A binder for this site on the Peptidase M60 domain-containing protein from Clupeocephala faced a mixed chemical problem: a largely helical surface where aromatic and aliphatic side chains lay among charged and polar ones. Nothing was measured in a lab, so every structure and outcome here is a computed prediction.

Target sequence: MWVALETYMQLQEQFGWDAFKKVFAAYHTMQNVPNDNKGKMNLYAETFSLAVNRNLAPFFKAWGWPIEPATEEKLSNMSVWSDHPMAQYD

Starting minibinder, 93 residues: SLRRRIFRREMEELKRIVRESGISEATKKDFLDRLDSIIRRVAKTSDKNFKAKVYILLLQFLLAMQDAILQNKVSVDLLDELTAQIFKIYENA

The predicted pose of the binder on its target:
Amino acid sequence: MWVALETYMQLQEQFGWDAFKKVFAAYHTMQNVPNDNKGKMNLYAETFSLAVNRNLAPFFKAWGWPIEPATEEKLSNMSVWSDHPMAQYD
Amino acid sequence: SLRRRIFRREMEELKRIVRESGISEATKKDFLDRLDSIIRRVAKTSDKNFKAKVYILLLQFLLAMQDAILQNKVSVDLLDELTAQIFKIYENA
Repeated sequence: MWVALETYMQLQEQFGWDAFKKVFAAYHTMQNVPNDNKGKMNLYAETFSLAVNRNLAPFFKAWGWPIEPATEEKLSNMSVWSDHPMAQYD
Repeated sequence: SLRRRIFRREMEELKRIVRESGISEATKKDFLDRLDSIIRRVAKTSDKNFKAKVYILLLQFLLAMQDAILQNKVSVDLLDELTAQIFKIYENA
């Protein structure tokens, strides 16, 4: 599955390197992590969203990430990042 | 140029951090090979594109580091040192 570097560049521009550092720290504590690309993408979407306390599911879905309903439910209590860079292409 | 000499010095420091870490030799080799590739590719890049190329290539390294962290191949101490050095490189580029 091809992943656009622009996706990560947009996250870095909006949330800074501190967000990436938080994701790294969270990853270090995890066990029984997914081995497949879809599972890893859902985990990343969840973990980054929690790190910035913002629901990023619409952003990742706009980039074509296969975000599953279970992931969306986990993020549902956080404010949605609705004005993300991909929203301008709707 | 001064920024290229600074970049090379900072990349050599990043390599030193990896070399002196306690992670597996296989992970060290993977990271060092990636960092050497970055040095070579930036050296080939025009001055106009330098900052953008550094940004993109180190982002790819960060993504490789994320996968390694997830697999418990990177210690906490190494994580802290690597991220601090990568952020310094971004700030100076």

The binder met the target through helix 3, helix 4 and the loop between them. Each mutant carried one replacement in the binder and was compared with the running best, initially the starting design.

With D80V in helix 4, the complex was predicted to form far more readily. The aspartate had made no stable contact, whereas valine nestled against the target's W17, K21 and F24. The pose shifted too, moving binder Y55 and L59 away from target M9. A small hydrocarbon probably suited the aromatic rings and the lysine's carbon chain better than a carboxylate, which is costly to remove from water. This mutant became the running best.

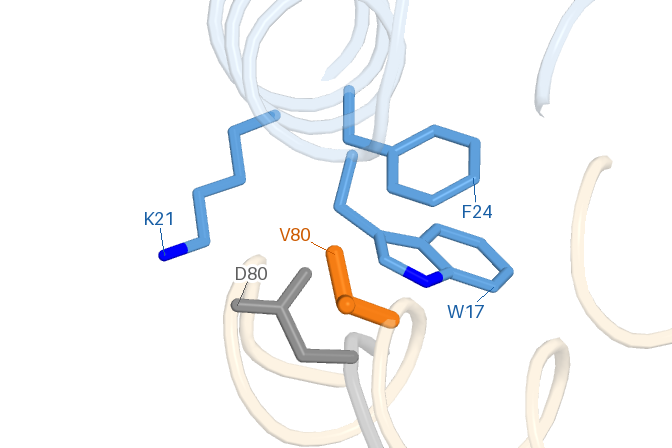
D80V near target W17, K21 and F24, with the old binder overlaid on the new pose, the old side chain gray, the new one orange and target residues blue. Each close-up shows one of several predicted models, with close polar atoms joined by dashes; only those that persist from model to model count as bonds in the text.

T83L, a turn further along helix 4, was expected to compromise binding severely. Leucine kept threonine's contact with target W17 and reached F20, but binder V80 lost touch with target K21. The larger side chain may have crowded its neighbor.

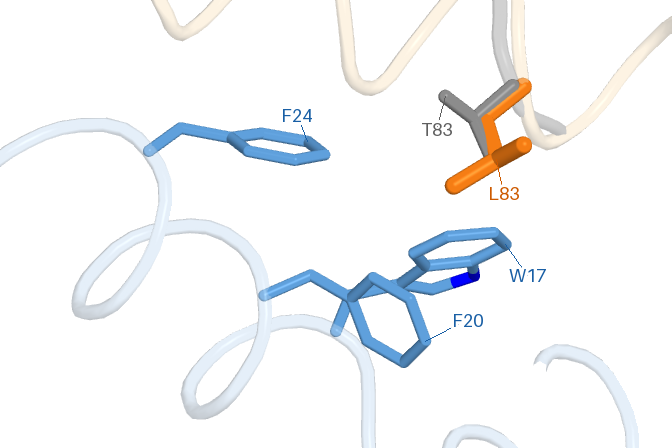
T83L beside target W17, F20 and F24.

The computed effect of L59F, in helix 3, was unfavorable. Leucine had covered target V3, A4 and L5, while phenylalanine met A4 and Y8. Binder Y55 gained a hydrogen bond to the A4 backbone, but both it and Y90 lost theirs to target E6, suggesting that the ring disturbed the local fit.

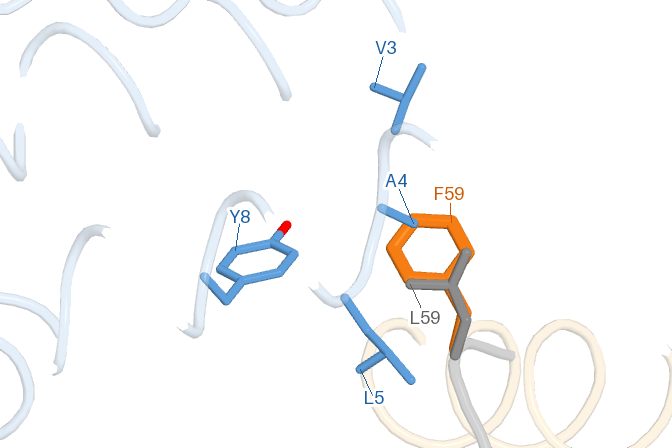
L59F with target V3, A4, L5 and Y8.

With I69W in helix 3, the modelled binder fell far behind the running best. Isoleucine had fitted against target F24, Y27 and H28; with tryptophan, the binder could not be placed reliably. The indole was plausibly too bulky for that space.

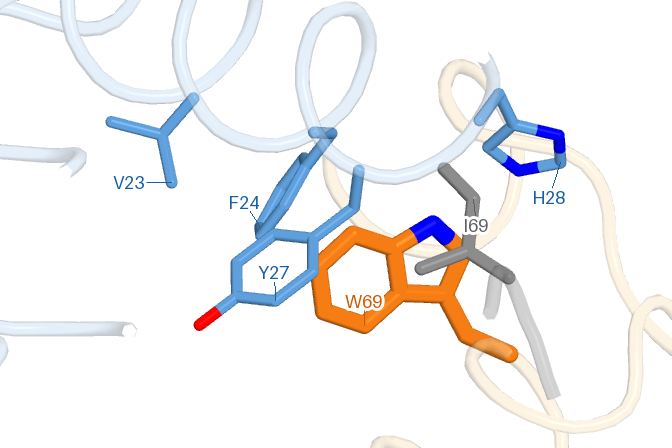
I69W with target V23, F24, Y27 and H28.

In the predictions, F87W appeared to weaken binding sharply. This helix 4 phenylalanine had touched target Y8, M9, Q12 and W17, and the mutant had no dependable docking arrangement. A ring already so surrounded probably had little room to grow.

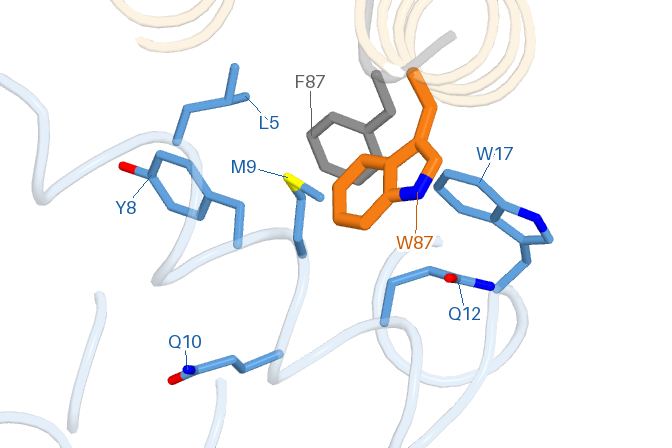
F87W among target L5, Y8, M9, Q10, Q12 and W17.

After V74H in the binder's loop, the complex was predicted to form less readily. Valine had only grazed target H28, and the histidine's backbone formed a hydrogen bond to it. However, binder I69 lost contact with target Y27 and H28, which may have outweighed the new bond.

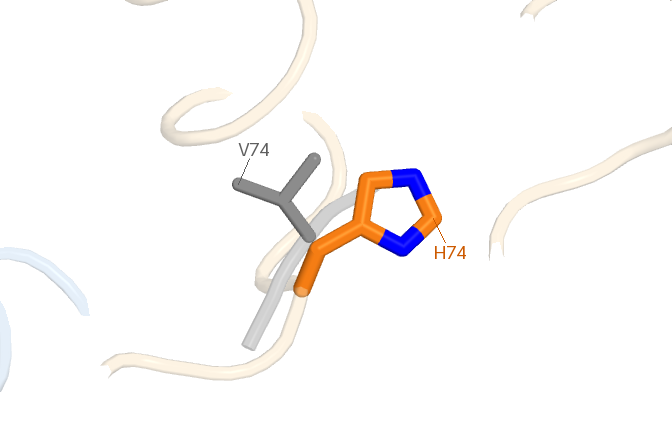
V74H, with no target residue near enough to be drawn.

V74L, at the same position, was expected to impair binding greatly. Leucine, like valine, merely brushed target H28, so the contacts did not explain the drop.

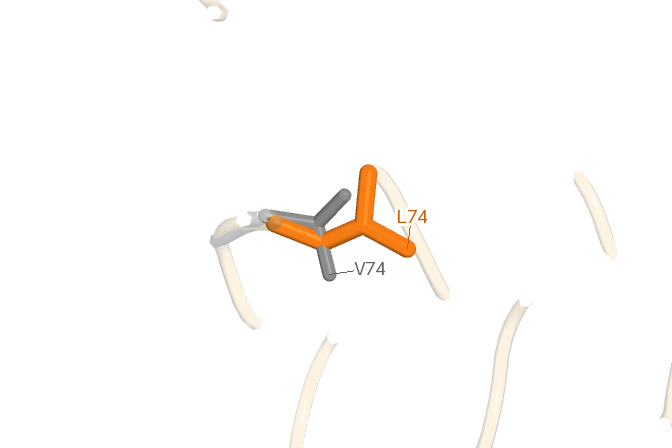
V74L, with no target residue within drawing range.

The computed effect of Y55W, in helix 3, was essentially null. Tryptophan retained tyrosine's contacts with target A4 and L5 and its hydrogen bond to E6, while also resting against E6. The extra ring surface apparently offered no net benefit, and tyrosine stayed.

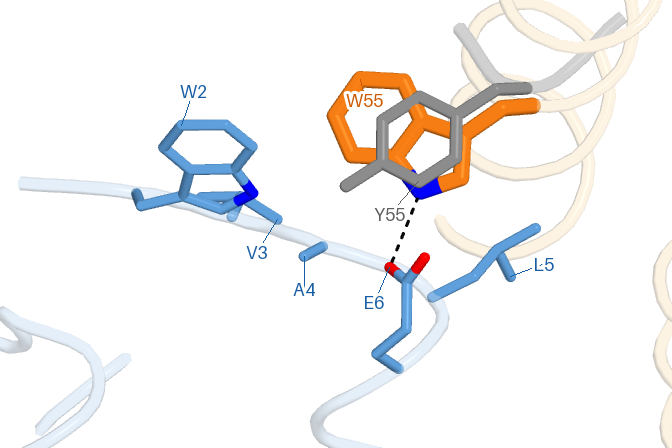
Y55W beside target W2, V3, A4, L5 and E6.

With L70A in helix 3, the modelled binder roughly matched the running best. Leucine had touched target Y27 and V33, while alanine reached only V33. Elsewhere, binder Y55 lost its contacts as I86 and F87 gained some. Leucine's bulk seemed dispensable, although the replacement was not kept.

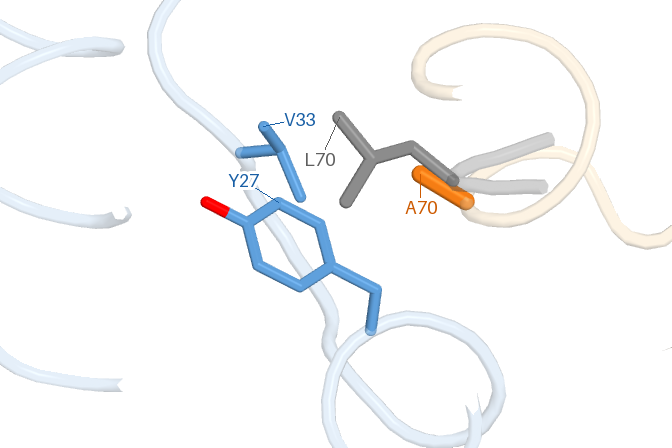
L70A with target Y27 and V33.

F87I, in helix 4, appeared to cut predicted binding steeply. Isoleucine held on to target M9 and W17 but lost Y8 and Q12, and a new hydrogen bond from binder Q66 to target Y8 did not compensate. Together with the tryptophan mutant, this suggested that the position needed phenylalanine's size and flat shape as well as its hydrophobicity.

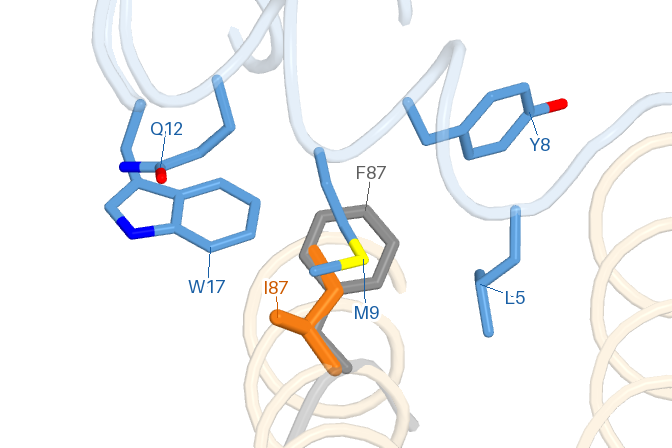
F87I among target L5, Y8, M9, Q12 and W17.

With V80R in helix 4, the complex was predicted to form far less readily. Valine's fit against target W17, K21 and F24 gave way to an uncertain binding geometry. Arginine is long, and its charge could repel K21. Both charged residues seen at this position trailed valine badly, pointing to a preference for something compact and nonpolar.

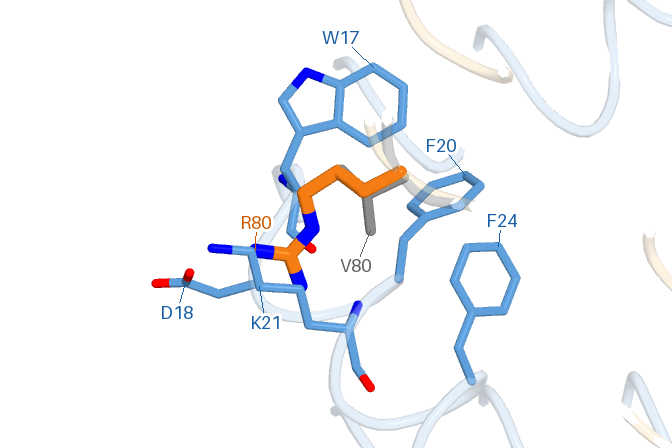
V80R overlaid on the earlier design's pose, with target W17, D18, F20, K21 and F24.

L70K, in helix 3, was expected to compromise binding. Lysine touched target Y27 and V33 just as leucine had, but the losses elsewhere included the salt bridge between binder D67 and target K40. Since alanine had been tolerated, the added positive charge was a likelier cause than the missing leucine.

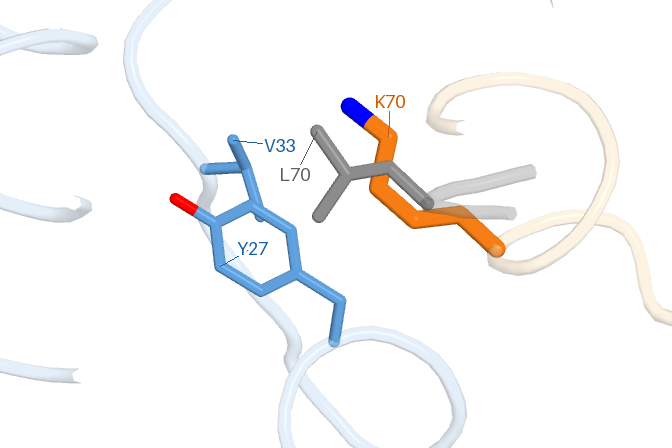
L70K beside target Y27 and V33.

The computed effect of I86Y, in helix 4, was strongly unfavorable. Isoleucine had only skimmed target L5, yet tyrosine left the binder without a trustworthy placement. A clash was possible, but so faint an original contact gave little basis for an explanation.

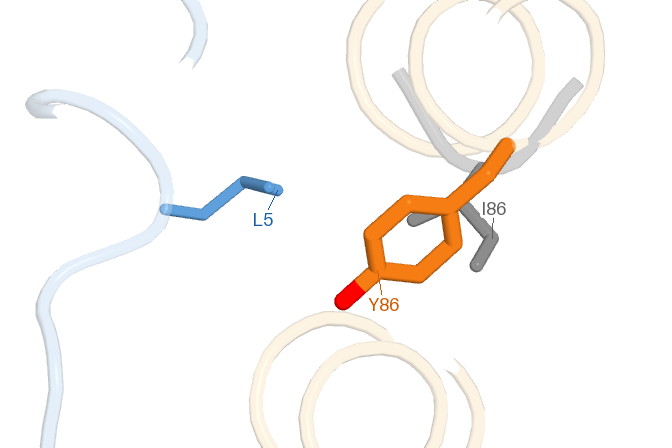
I86Y near target L5.

With Y55G in helix 3, the binder was predicted to outbind the running best. Glycine gave up tyrosine's contact with target A4 and its hydrogen bond to E6, and scarcely reached L5. Meanwhile, binder L59 gained target Y8, and binder I86 and F87 settled against L5. Removing the ring may have let these neighbors seat more closely, which tryptophan would not have allowed. Y55G joined D80V in the running best.

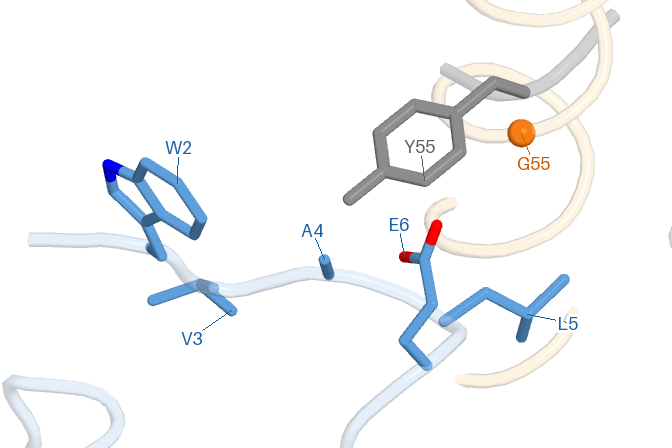
Y55G with target W2, V3, A4, L5 and E6.

Y90M, in helix 4, appeared neutral in the predictions. Methionine preserved the contacts with target L5 and M9 but lost those with E6, including a hydrogen bond. The nonpolar contacts probably mattered more, as an exposed hydrogen bond often just replaces one to water. Tyrosine was retained.

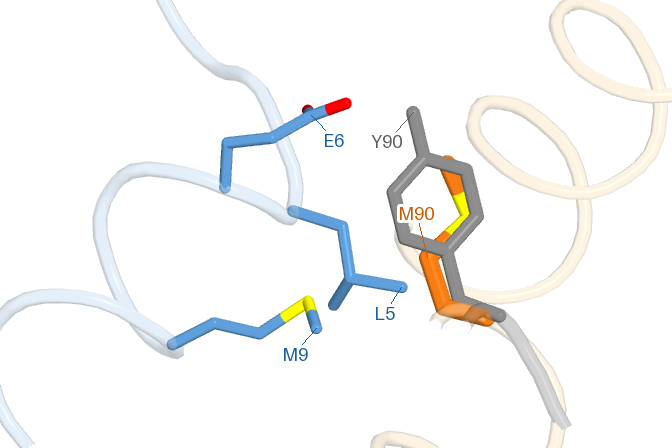
Y90M beside target L5, E6 and M9.

After L79G in helix 4, the complex was predicted to form more readily. Leucine had leaned on target F24, which glycine hardly reached. Binder T83 gained contact with target F20, binder D67 with target K40, and the binder's V74 backbone formed a hydrogen bond to target H28, although I69 and F87 slipped off target H28 and L5, respectively. Glycine usually destabilizes helices, but here the freed space may have allowed a better overall fit. The replacement was kept.

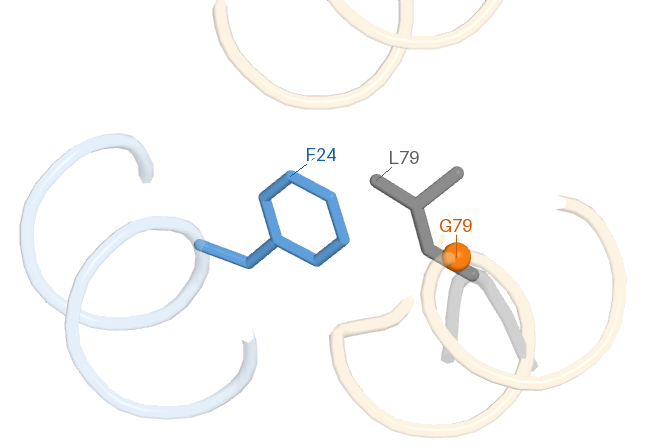
L79G near target F24.

The best design overall combined D80V, Y55G and L79G. It had a confidently modelled interface and ranked far above the start in predicted binding.

Final sequence: SLRRRIFRREMEELKRIVRESGISEATKKDFLDRLDSIIRRVAKTSDKNFKAKVGILLLQFLLAMQDAILQNKVSVDLGVELTAQIFKIYENA

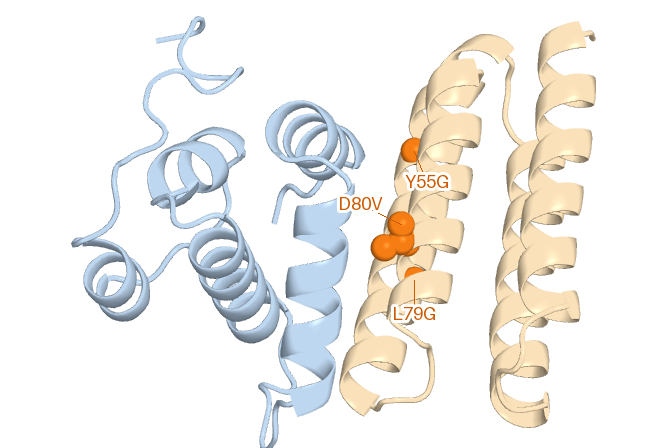
The whole final complex, with the target pale blue, the binder pale orange and side chains that differ from the start as orange spheres.

For this target, the predictions favored a closely fitted nonpolar face. Its anchors were a compact valine at binder position 80 against target W17, K21 and F24, phenylalanine at 87 against target Y8, M9, Q12, W17 and F20, and isoleucine at 69 against target F24 and Y27. Around them, the preferred binder residues were leucine at 59, valine at 74, threonine at 83 and isoleucine at 86, with glycine at 55 and 79 apparently making room for neighbors. Position 70 tolerated alanine and position 90 methionine. The predictions argued against charge at 80, lysine at 70, tryptophan or isoleucine at 87, and the larger side chains tried at 59, 69, 74, 83 and 86.